Reading a nanobody interface on MmsB

The surface this binder covers on 3-hydroxyisobutyrate dehydrogenase MmsB, from Burkholderiales, is made up of a helical face, a neighbouring strand and the loop near the start of the chain. The binder is a nanobody, numbered sequentially rather than by an antibody scheme. All structures and binding changes here are computed, not measured in the lab.

Target sequence: MTYSETGLTSRHVAALAPIEDYLQGHITGKAEFMYKAFAADARIVSFRDGKLHSLTVEEFTSARCPGHPAADEAQRKRLITQFDVVGNAGVAKVVLEYPGVTFTDYMTLLEIDGVWKIVNKTFSAAPR

Starting nanobody: QVQLVESGGGLVQAGDSLRVSCAGSGFTTIILGMGWFRQAPGKEREFVASISVSGRTNYADSVRGRFTISRDNAESMMYLQMNSLKPEDTAVYYCAASRYYGRGNANEDDYDYWGQGTQVTVSS

Here is the predicted structure of the unmutated complex.
């Protein structure tokens, strides 16, 4: 009896590319990776302190991309805990385990003109 | 349970080529990094090569240009093509996998899962 665990097809790998660019953006602190990862009109959204926050990619990179790695980069862990692709659409759950805080990112993805992009990031931060 | 099983090791002569394989199963999350490490008798285990889910590679200086790592995500396979083998390459070769995305994946502490190893012996 042969059982094949679901491997990543070439479409799944293609759809992971913007997520890898996003992770490189956080590792390096370089905005260029974030511009590769996100669609131009994407939003980065959270609800905190009783207020909905919605950032453009430019606002997000200005806040999060200092051009260099964080001082504690060696202690930062990043993984993808859920991922699915149907046709030209996808979803991912990305977990950023940083000292003192865990970020959980819910990403939506589209294939736009043959290129996969993150079109929305909705996230939560939990102190540790 | 996640399992990694190496195969393809053996005895070869200096200058020969050999390909070792790693078959993965039981993954319940995306494996963002895979790598090869090796351990010669009496030495610490050392990094050989790593590959990300998208195919980004990193190599130890001692093997760069001679070894090529590759990955077949659909089949959950990883390979190490070893060319121009030297007696110094004699070691047990271990495959490893990480749930975590890393900057070069050269640190063995970054890997969650390990195989049992396959022996590669290069005679002069």

Each variant is made from, and compared with, the best design so far, called the template. Changed residues always belong to the binder, and the residues they touch belong to the target.

Are Ser54→Thr and Glu108→Pro likely to make the binder stickier? Ser54 in CDR2 hydrogen-bonds to the target's Glu20, while Glu108 in CDR3 has no steady contact. The variant is predicted to be stickier, and both changes enter the template. Thr54 keeps a hydrogen bond and also rests against Leu16 and Glu20, plausibly helped by its extra methyl group. Pro108 makes no steady contact, though a contribution cannot be excluded.

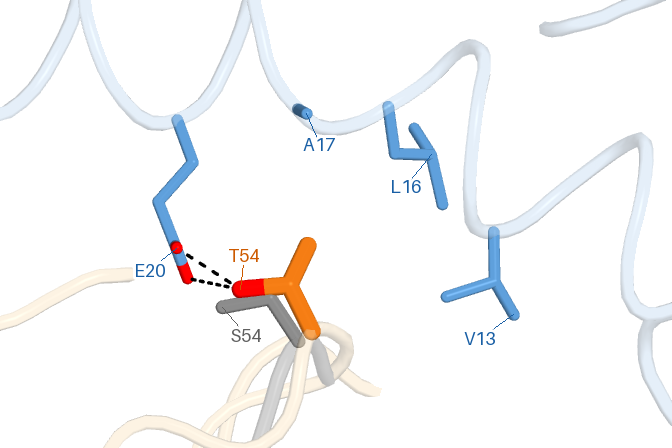
Ser54→Thr beside the target's Leu16 and Glu20, with the old side chain gray, the new one orange and target residues blue. Here and below, any dashes link polar atoms that lie close in one sampled model; the text goes by what most predictions agree on, which may be fewer bonds.

Would one anticipate a drop in predicted binding from Gly26→Tyr with Arg56→Asn? Gly26 in CDR1 has no steady partner, and Arg56 in CDR2 forms a salt bridge with Glu20. Binding is indeed predicted to weaken, so the template stands. Tyr26 only grazes the target, and Asn56 trades the salt bridge for a neutral hydrogen bond, which may suit this acidic patch less well.

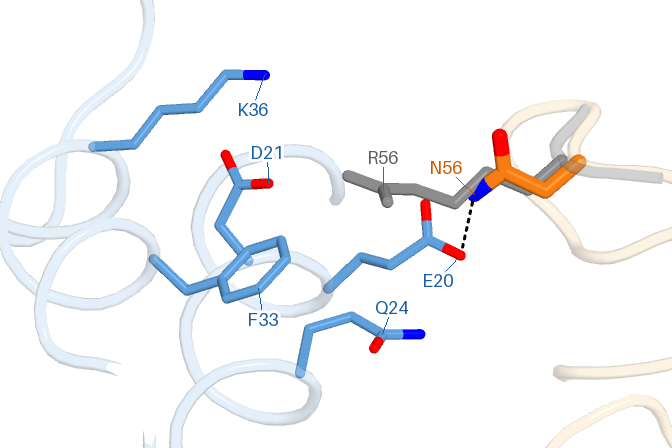
Arg56→Asn with the target's Glu20, Asp21 and Gln24.

Would Ile30→Leu, Leu32→Met, Tyr100→Ile and Tyr101→Glu strengthen the modelled grip? In CDR1, Ile30 touches Tyr3, Ile80 and Phe83, and Leu32 touches Leu79 and Ile80. In CDR3, Tyr100 lies against Lys77 and Leu79, while Tyr101 spans Glu20, Leu23, Gln24 and Ile27, hydrogen-bonding to Glu20 and Gln24. The predicted grip weakens. Leu30 shifts its contacts, Met32 loses Leu79, Ile100 merely brushes the strand, and Glu101 brings negative charge close to Glu20. Repulsion and lost packing are both plausible causes.

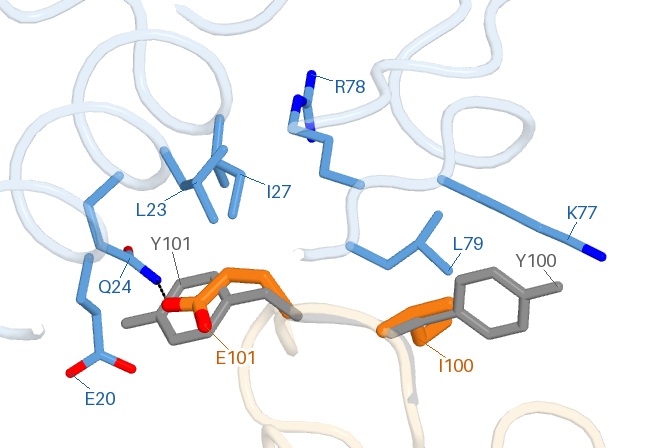
Tyr101→Glu and Tyr100→Ile with the target's Glu20, Gln24, Lys77 and Leu79.

Are Phe27→Tyr, Ile30→Phe, Ser52→Arg and Val53→Ile predicted to strengthen or weaken binding? Phe27 skims the target's early loop and Ile30 sits among hydrophobic residues; in CDR2, Ser52 hydrogen-bonds to Glu20 and Val53 touches Leu16. They are predicted to weaken it. Tyr27, Phe30 and Ile53 all find new contacts, but Arg52 loses the hydrogen bond, and the binder's framework residues Asn73 and Ala74 lose their backbone bonds to Leu8. The added bulk may disturb the fit.

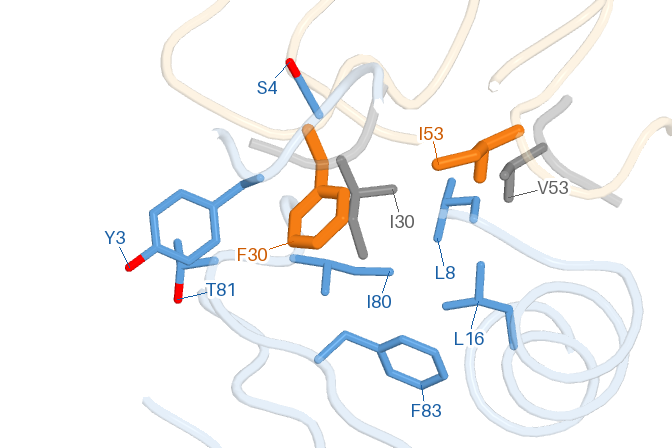
Ile30→Phe and Val53→Ile with the target's Tyr3, Leu8, Leu16 and Phe83.

Are Ser52→Thr and Val53→Phe, replacing the same partners of Glu20 and Leu16, likely to make the binder stickier? No, predicted binding is about the same, and neither is kept. Thr52 preserves the hydrogen bond, and Phe53 reaches Glu20 and Ile80 as well as Leu16. Contacts lost by the binder's Ile30 and Asn73 may offset that gain.

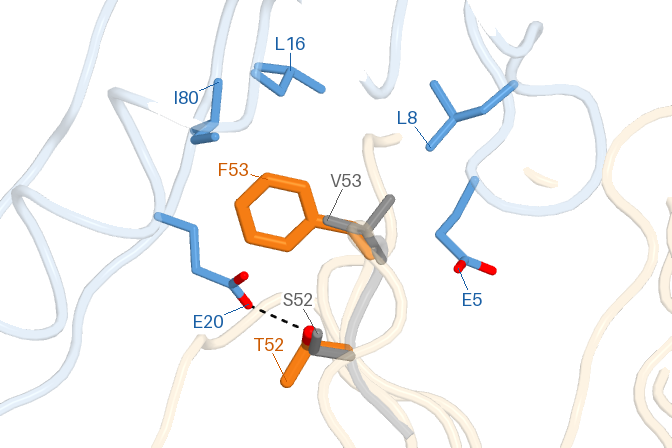
Val53→Phe and Ser52→Thr with the target's Leu16, Glu20 and Ile80.

Would one anticipate a drop in predicted binding from Thr29→Leu with Gly104→Phe? Thr29 in CDR1 only brushes Tyr3 and Ile80, and Gly104 in CDR3 has no steady contact. Binding is expected to improve, and both join the template. Leu29 settles against Thr81, while the binder's Ile30 gains Leu8 and its Arg103 gains Thr28. Fuller packing may explain the result, although Phe104, without a steady contact, could act indirectly.

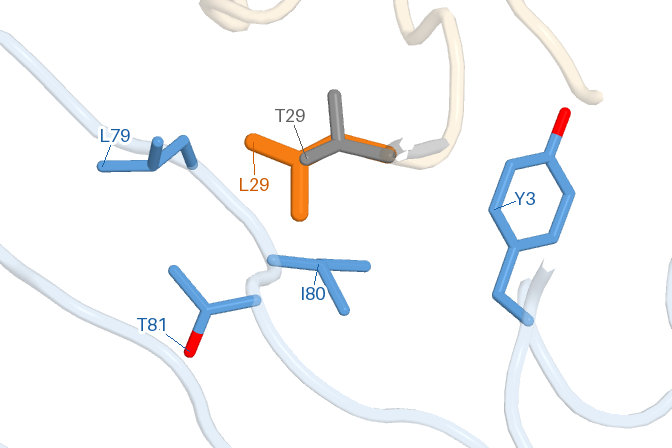
Thr29→Leu with the target's Tyr3, Ile80 and Thr81.

Would Arg99→Tyr and Arg103→Gly in CDR3 strengthen the modelled grip? Arg99 skims Arg78 and Leu79, while Arg103 rests on Ile27 and Thr28. Predicted binding stays roughly where it was, and so does the template. Tyr99 is just as marginal, and Gly103 gives up the packing, suggesting that those contacts matter little.

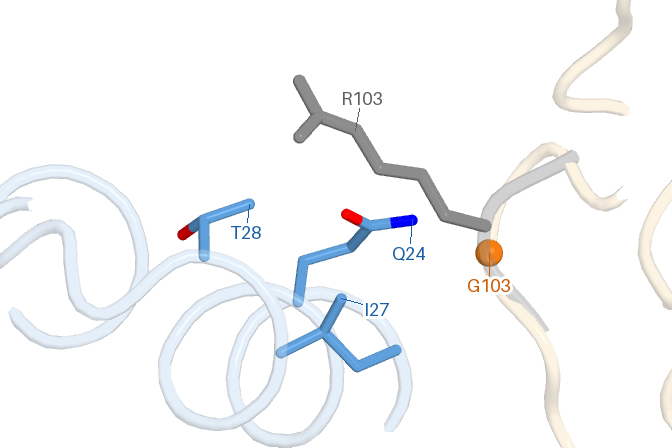
Arg103→Gly with the target's Gln24, Ile27 and Thr28.

Are Phe27→Val and Ser52→Phe predicted to strengthen or weaken binding? Phe27 grazes Tyr3 and Glu5, and Ser52 bonds to Glu20. They are predicted to weaken it greatly. Val27 remains peripheral, Phe52 cannot supply the hydrogen bond, and the binder's Leu29, Ile30 and Thr54 each lose a contact. The missing bond may matter, as may altered support for CDR1.

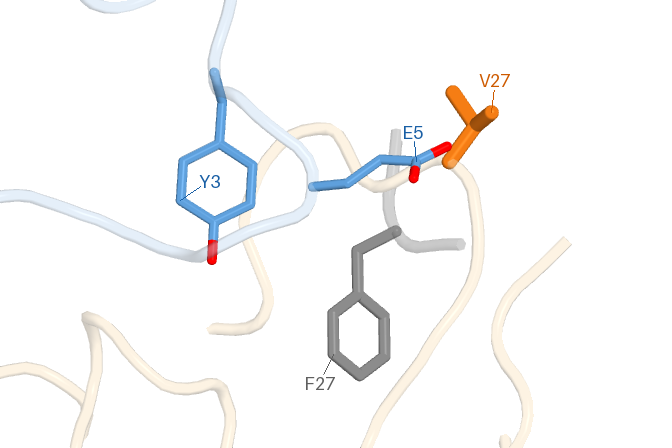
Phe27→Val with the target's Tyr3 and Glu5.

Are Tyr100→Arg and Tyr101→Phe likely to make the binder stickier? The first tyrosine covers Lys77 and Leu79, and the second bonds to Glu20 and Gln24. The variant is predicted to be far less sticky. Arg100 loses Leu79 and sets positive charge beside Lys77. Phe101 keeps the ring's packing but, lacking a hydroxyl, loses both side-chain hydrogen bonds. Either could be costly.

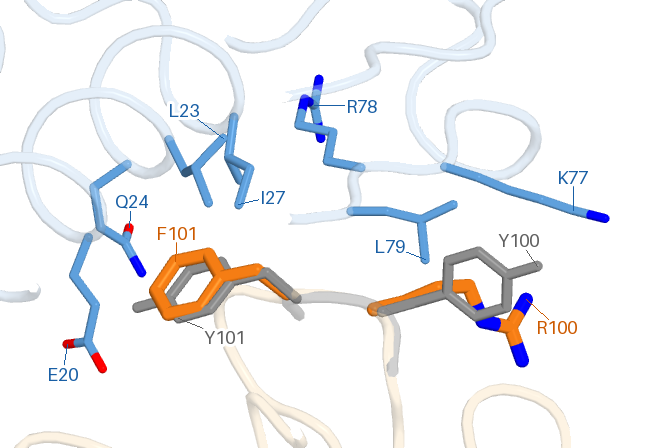
Tyr101→Phe and Tyr100→Arg with the target's Glu20, Gln24, Lys77 and Leu79.

Would one anticipate a drop in predicted binding from Arg56→Phe with Tyr100→Gln? In this template Arg56 leans on Glu20, and Tyr100 on Lys77 and Leu79. Binding is expected to be much weaker. Phe56 finds no steady partner, Gln100 keeps only Lys77, and the binder's Tyr101 loses its bond to Glu20. Every replacement of Tyr100 so far loosens contact with Leu79, hinting that the ring's broad face is useful.

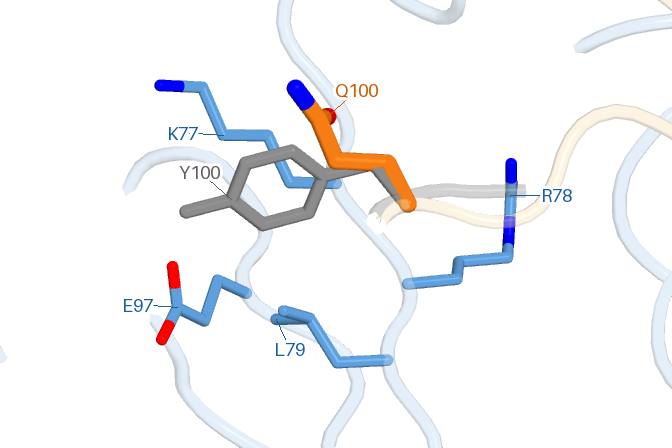
Tyr100→Gln with the target's Lys77 and Leu79.

Would Leu32→Ile and Tyr101→Ser strengthen the predicted grip? Leu32 touches Leu79 and Ile80, while Tyr101 lies along the helix and pairs its backbone with Arg78. The modelled grip weakens. Ile32 loses Leu79, and Ser101 retains only the backbone bond, probably being too short to reach the helix.

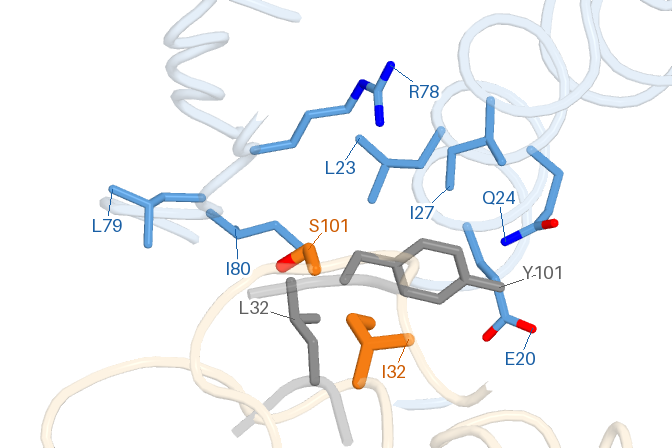
Tyr101→Ser and Leu32→Ile with the target's Leu23, Arg78, Leu79 and Ile80.

Are Val53→Met and Tyr101→Gln predicted to strengthen or weaken binding? Val53 touches Leu16, and Tyr101 covers the helix from Glu20 to Ile27. They are predicted to weaken it sharply, and the binder shifts position. Met53 adds Glu20 and Ile80, but Gln101 keeps only Leu23 and the backbone bond. Since a larger residue at 53 was tolerated earlier, the lost tyrosine is the likelier cause.

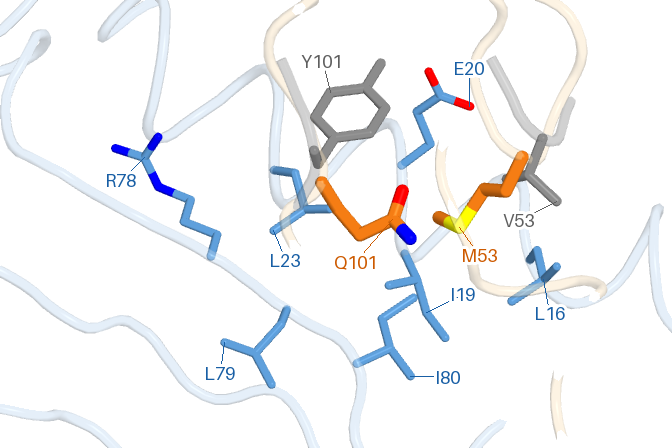
Tyr101→Gln and Val53→Met with the target's Leu16, Glu20 and Leu23.

Are Val53→Leu and Thr54→Ile likely to make the binder stickier? Both original residues touch Leu16, and Thr54 also hydrogen-bonds to Glu20. The variant is expected to be less sticky. Leu53 adds Leu8, Ile54 moves from Leu16 to Ala17, and both bond to Glu20 through the backbone. These gains may not make up for the threonine hydroxyl.

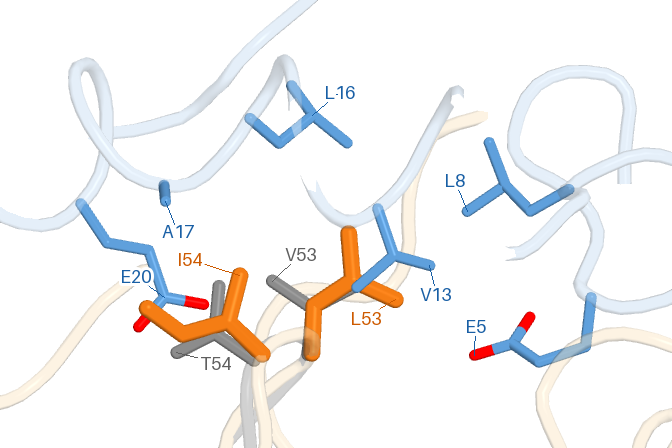
Thr54→Ile and Val53→Leu with the target's Leu8, Leu16, Ala17 and Glu20.

Would one anticipate a drop in predicted binding from Gly26→Arg with Ser52→Ala? Gly26 just skims Glu5, while Ser52 bonds to Glu20. Computed binding falls steeply. Arg26 gains a salt bridge with Glu5, but Ala52 loses the hydrogen bond. That loss may outweigh a peripheral charge pair, though replacing the flexible glycine could also hurt.

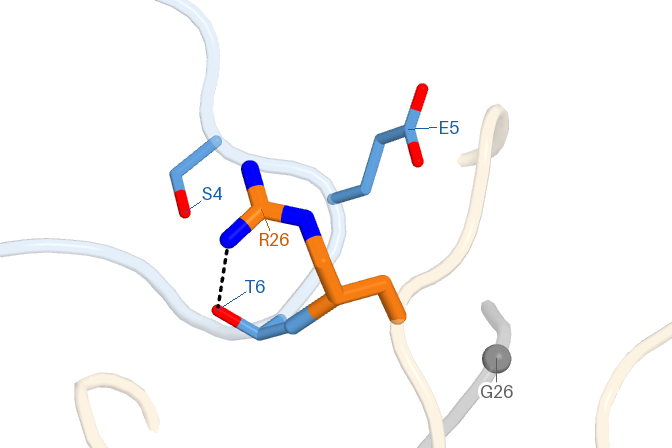
Gly26→Arg with the target's Ser4, Glu5 and Thr6.

Would Ile30→Ala and Ser52→Asn strengthen the modelled grip? Ile30 now nestles among Tyr3, Leu8, Leu16 and Phe83, and Ser52 bonds to Glu20. The predicted grip is much weaker, with the binder displaced. Asn52 still makes a hydrogen bond, but Ala30 hardly reaches Leu16, and the binder's Leu29 and Leu32 lose their hold on the strand. Emptying the hydrophobic patch is the probable cause.

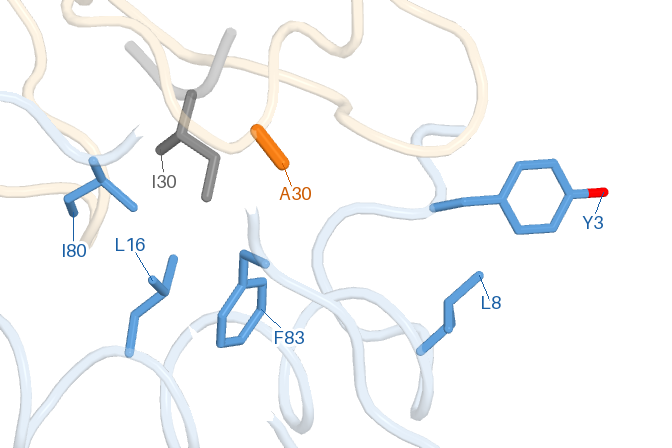
Ile30→Ala with the target's Tyr3, Leu8, Leu16 and Phe83.

Are Arg99→Val and Arg103→Tyr predicted to strengthen or weaken binding? Arg99 brushes the strand, and Arg103 rests on Ile27 and Thr28. Predicted binding stays about the same, and neither is adopted. Val99 remains marginal and Tyr103 adds Gln24, again suggesting that these positions are permissive.

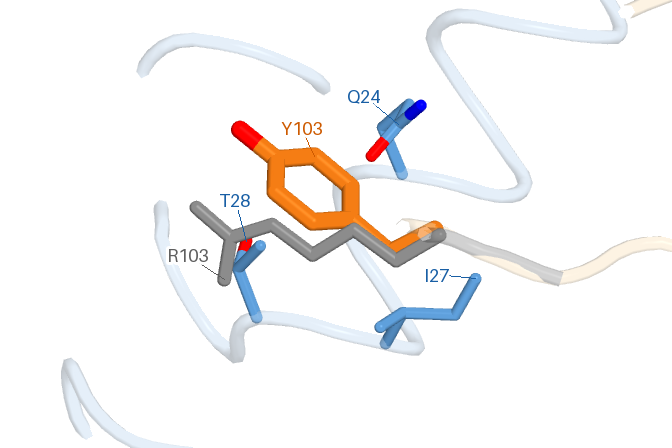
Arg103→Tyr with the target's Gln24, Ile27 and Thr28.

Are Leu32→Pro and Gly102→Arg likely to make the binder stickier? Leu32 lies on Leu79 and Ile80, and Gly102 in CDR3 grazes Ile27. The variant is predicted to be less sticky. Pro32 has no steady contact, and Arg102 only skims Ile27 and Arg76. Lost hydrophobic cover on the strand is a reasonable explanation, and proline may also reshape the loop.

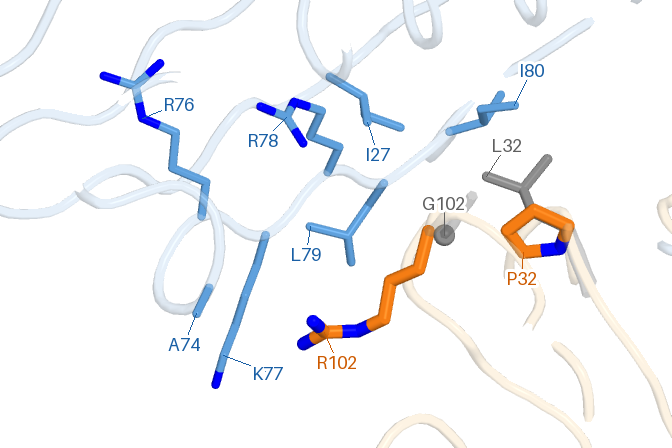
Leu32→Pro and Gly102→Arg with the target's Ile27, Arg76, Leu79 and Ile80.

Would one anticipate a drop in predicted binding from Gly102→Thr, Asn105→Arg, Ala106→Asp and Asn107→Arg? Of these CDR3 residues, Gly102 brushes Ile27 and the rest have no steady contact. Binding is predicted to improve, and all four are kept. Their own contacts stay as sparse as before and do not explain the gain. Elsewhere, the binder's Arg56 forms salt bridges with Glu20 and Asp21, while also nearing the like-charged Lys36.

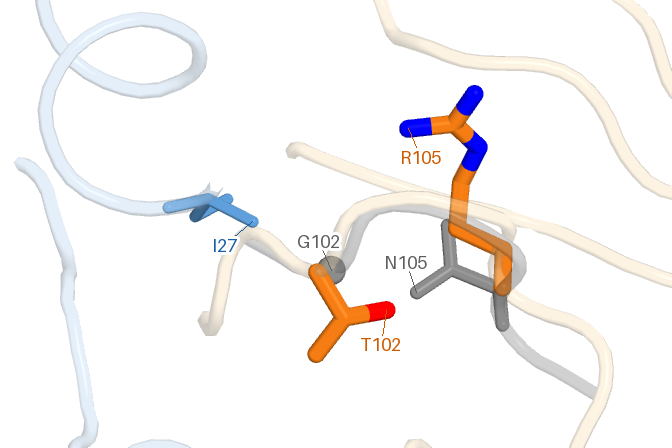
Gly102→Thr and Asn105→Arg with the target's Ile27.

This last variant is the best overall, with a confidently modelled interface and predicted binding far better than the start. It carries Thr29→Leu, Ser54→Thr, Gly102→Thr, Gly104→Phe, Asn105→Arg, Ala106→Asp, Asn107→Arg and Glu108→Pro.

Final nanobody: QVQLVESGGGLVQAGDSLRVSCAGSGFTLIILGMGWFRQAPGKEREFVASISVTGRTNYADSVRGRFTISRDNAESMMYLQMNSLKPEDTAVYYCAASRYYTRFRDRPDDYDYWGQGTQVTVSS

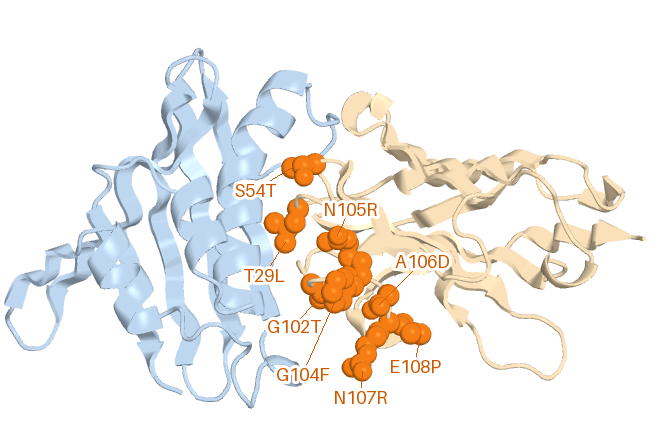
The whole final complex, with the target pale blue, the binder pale orange and side chains that differ from the start as orange spheres.

Because changes always come in groups, lessons about single positions are inferences. On the target's helix, the predictions favor surrounding Glu20 with hydroxyl groups from the binder's Ser52 (or threonine), Thr54 and Tyr101, with Arg56 supplying positive charge near Glu20 and Asp21. Tyrosine at 101 also covers Leu23 and Ile27, and valine at 53 suffices for Leu16. Along the strand and the adjoining hydrophobic patch, they favor Leu29, Ile30, Leu32 and Tyr100, while the framework's Asn73 and Ala74 pair with the backbone of the target's Leu8. Binder positions 99 and 103 appear tolerant. The predictions argue against shrinking Ile30, replacing either CDR3 tyrosine, putting bulky or nonpolar side chains at 52, and placing like charges beside the target's Glu20 or Lys77.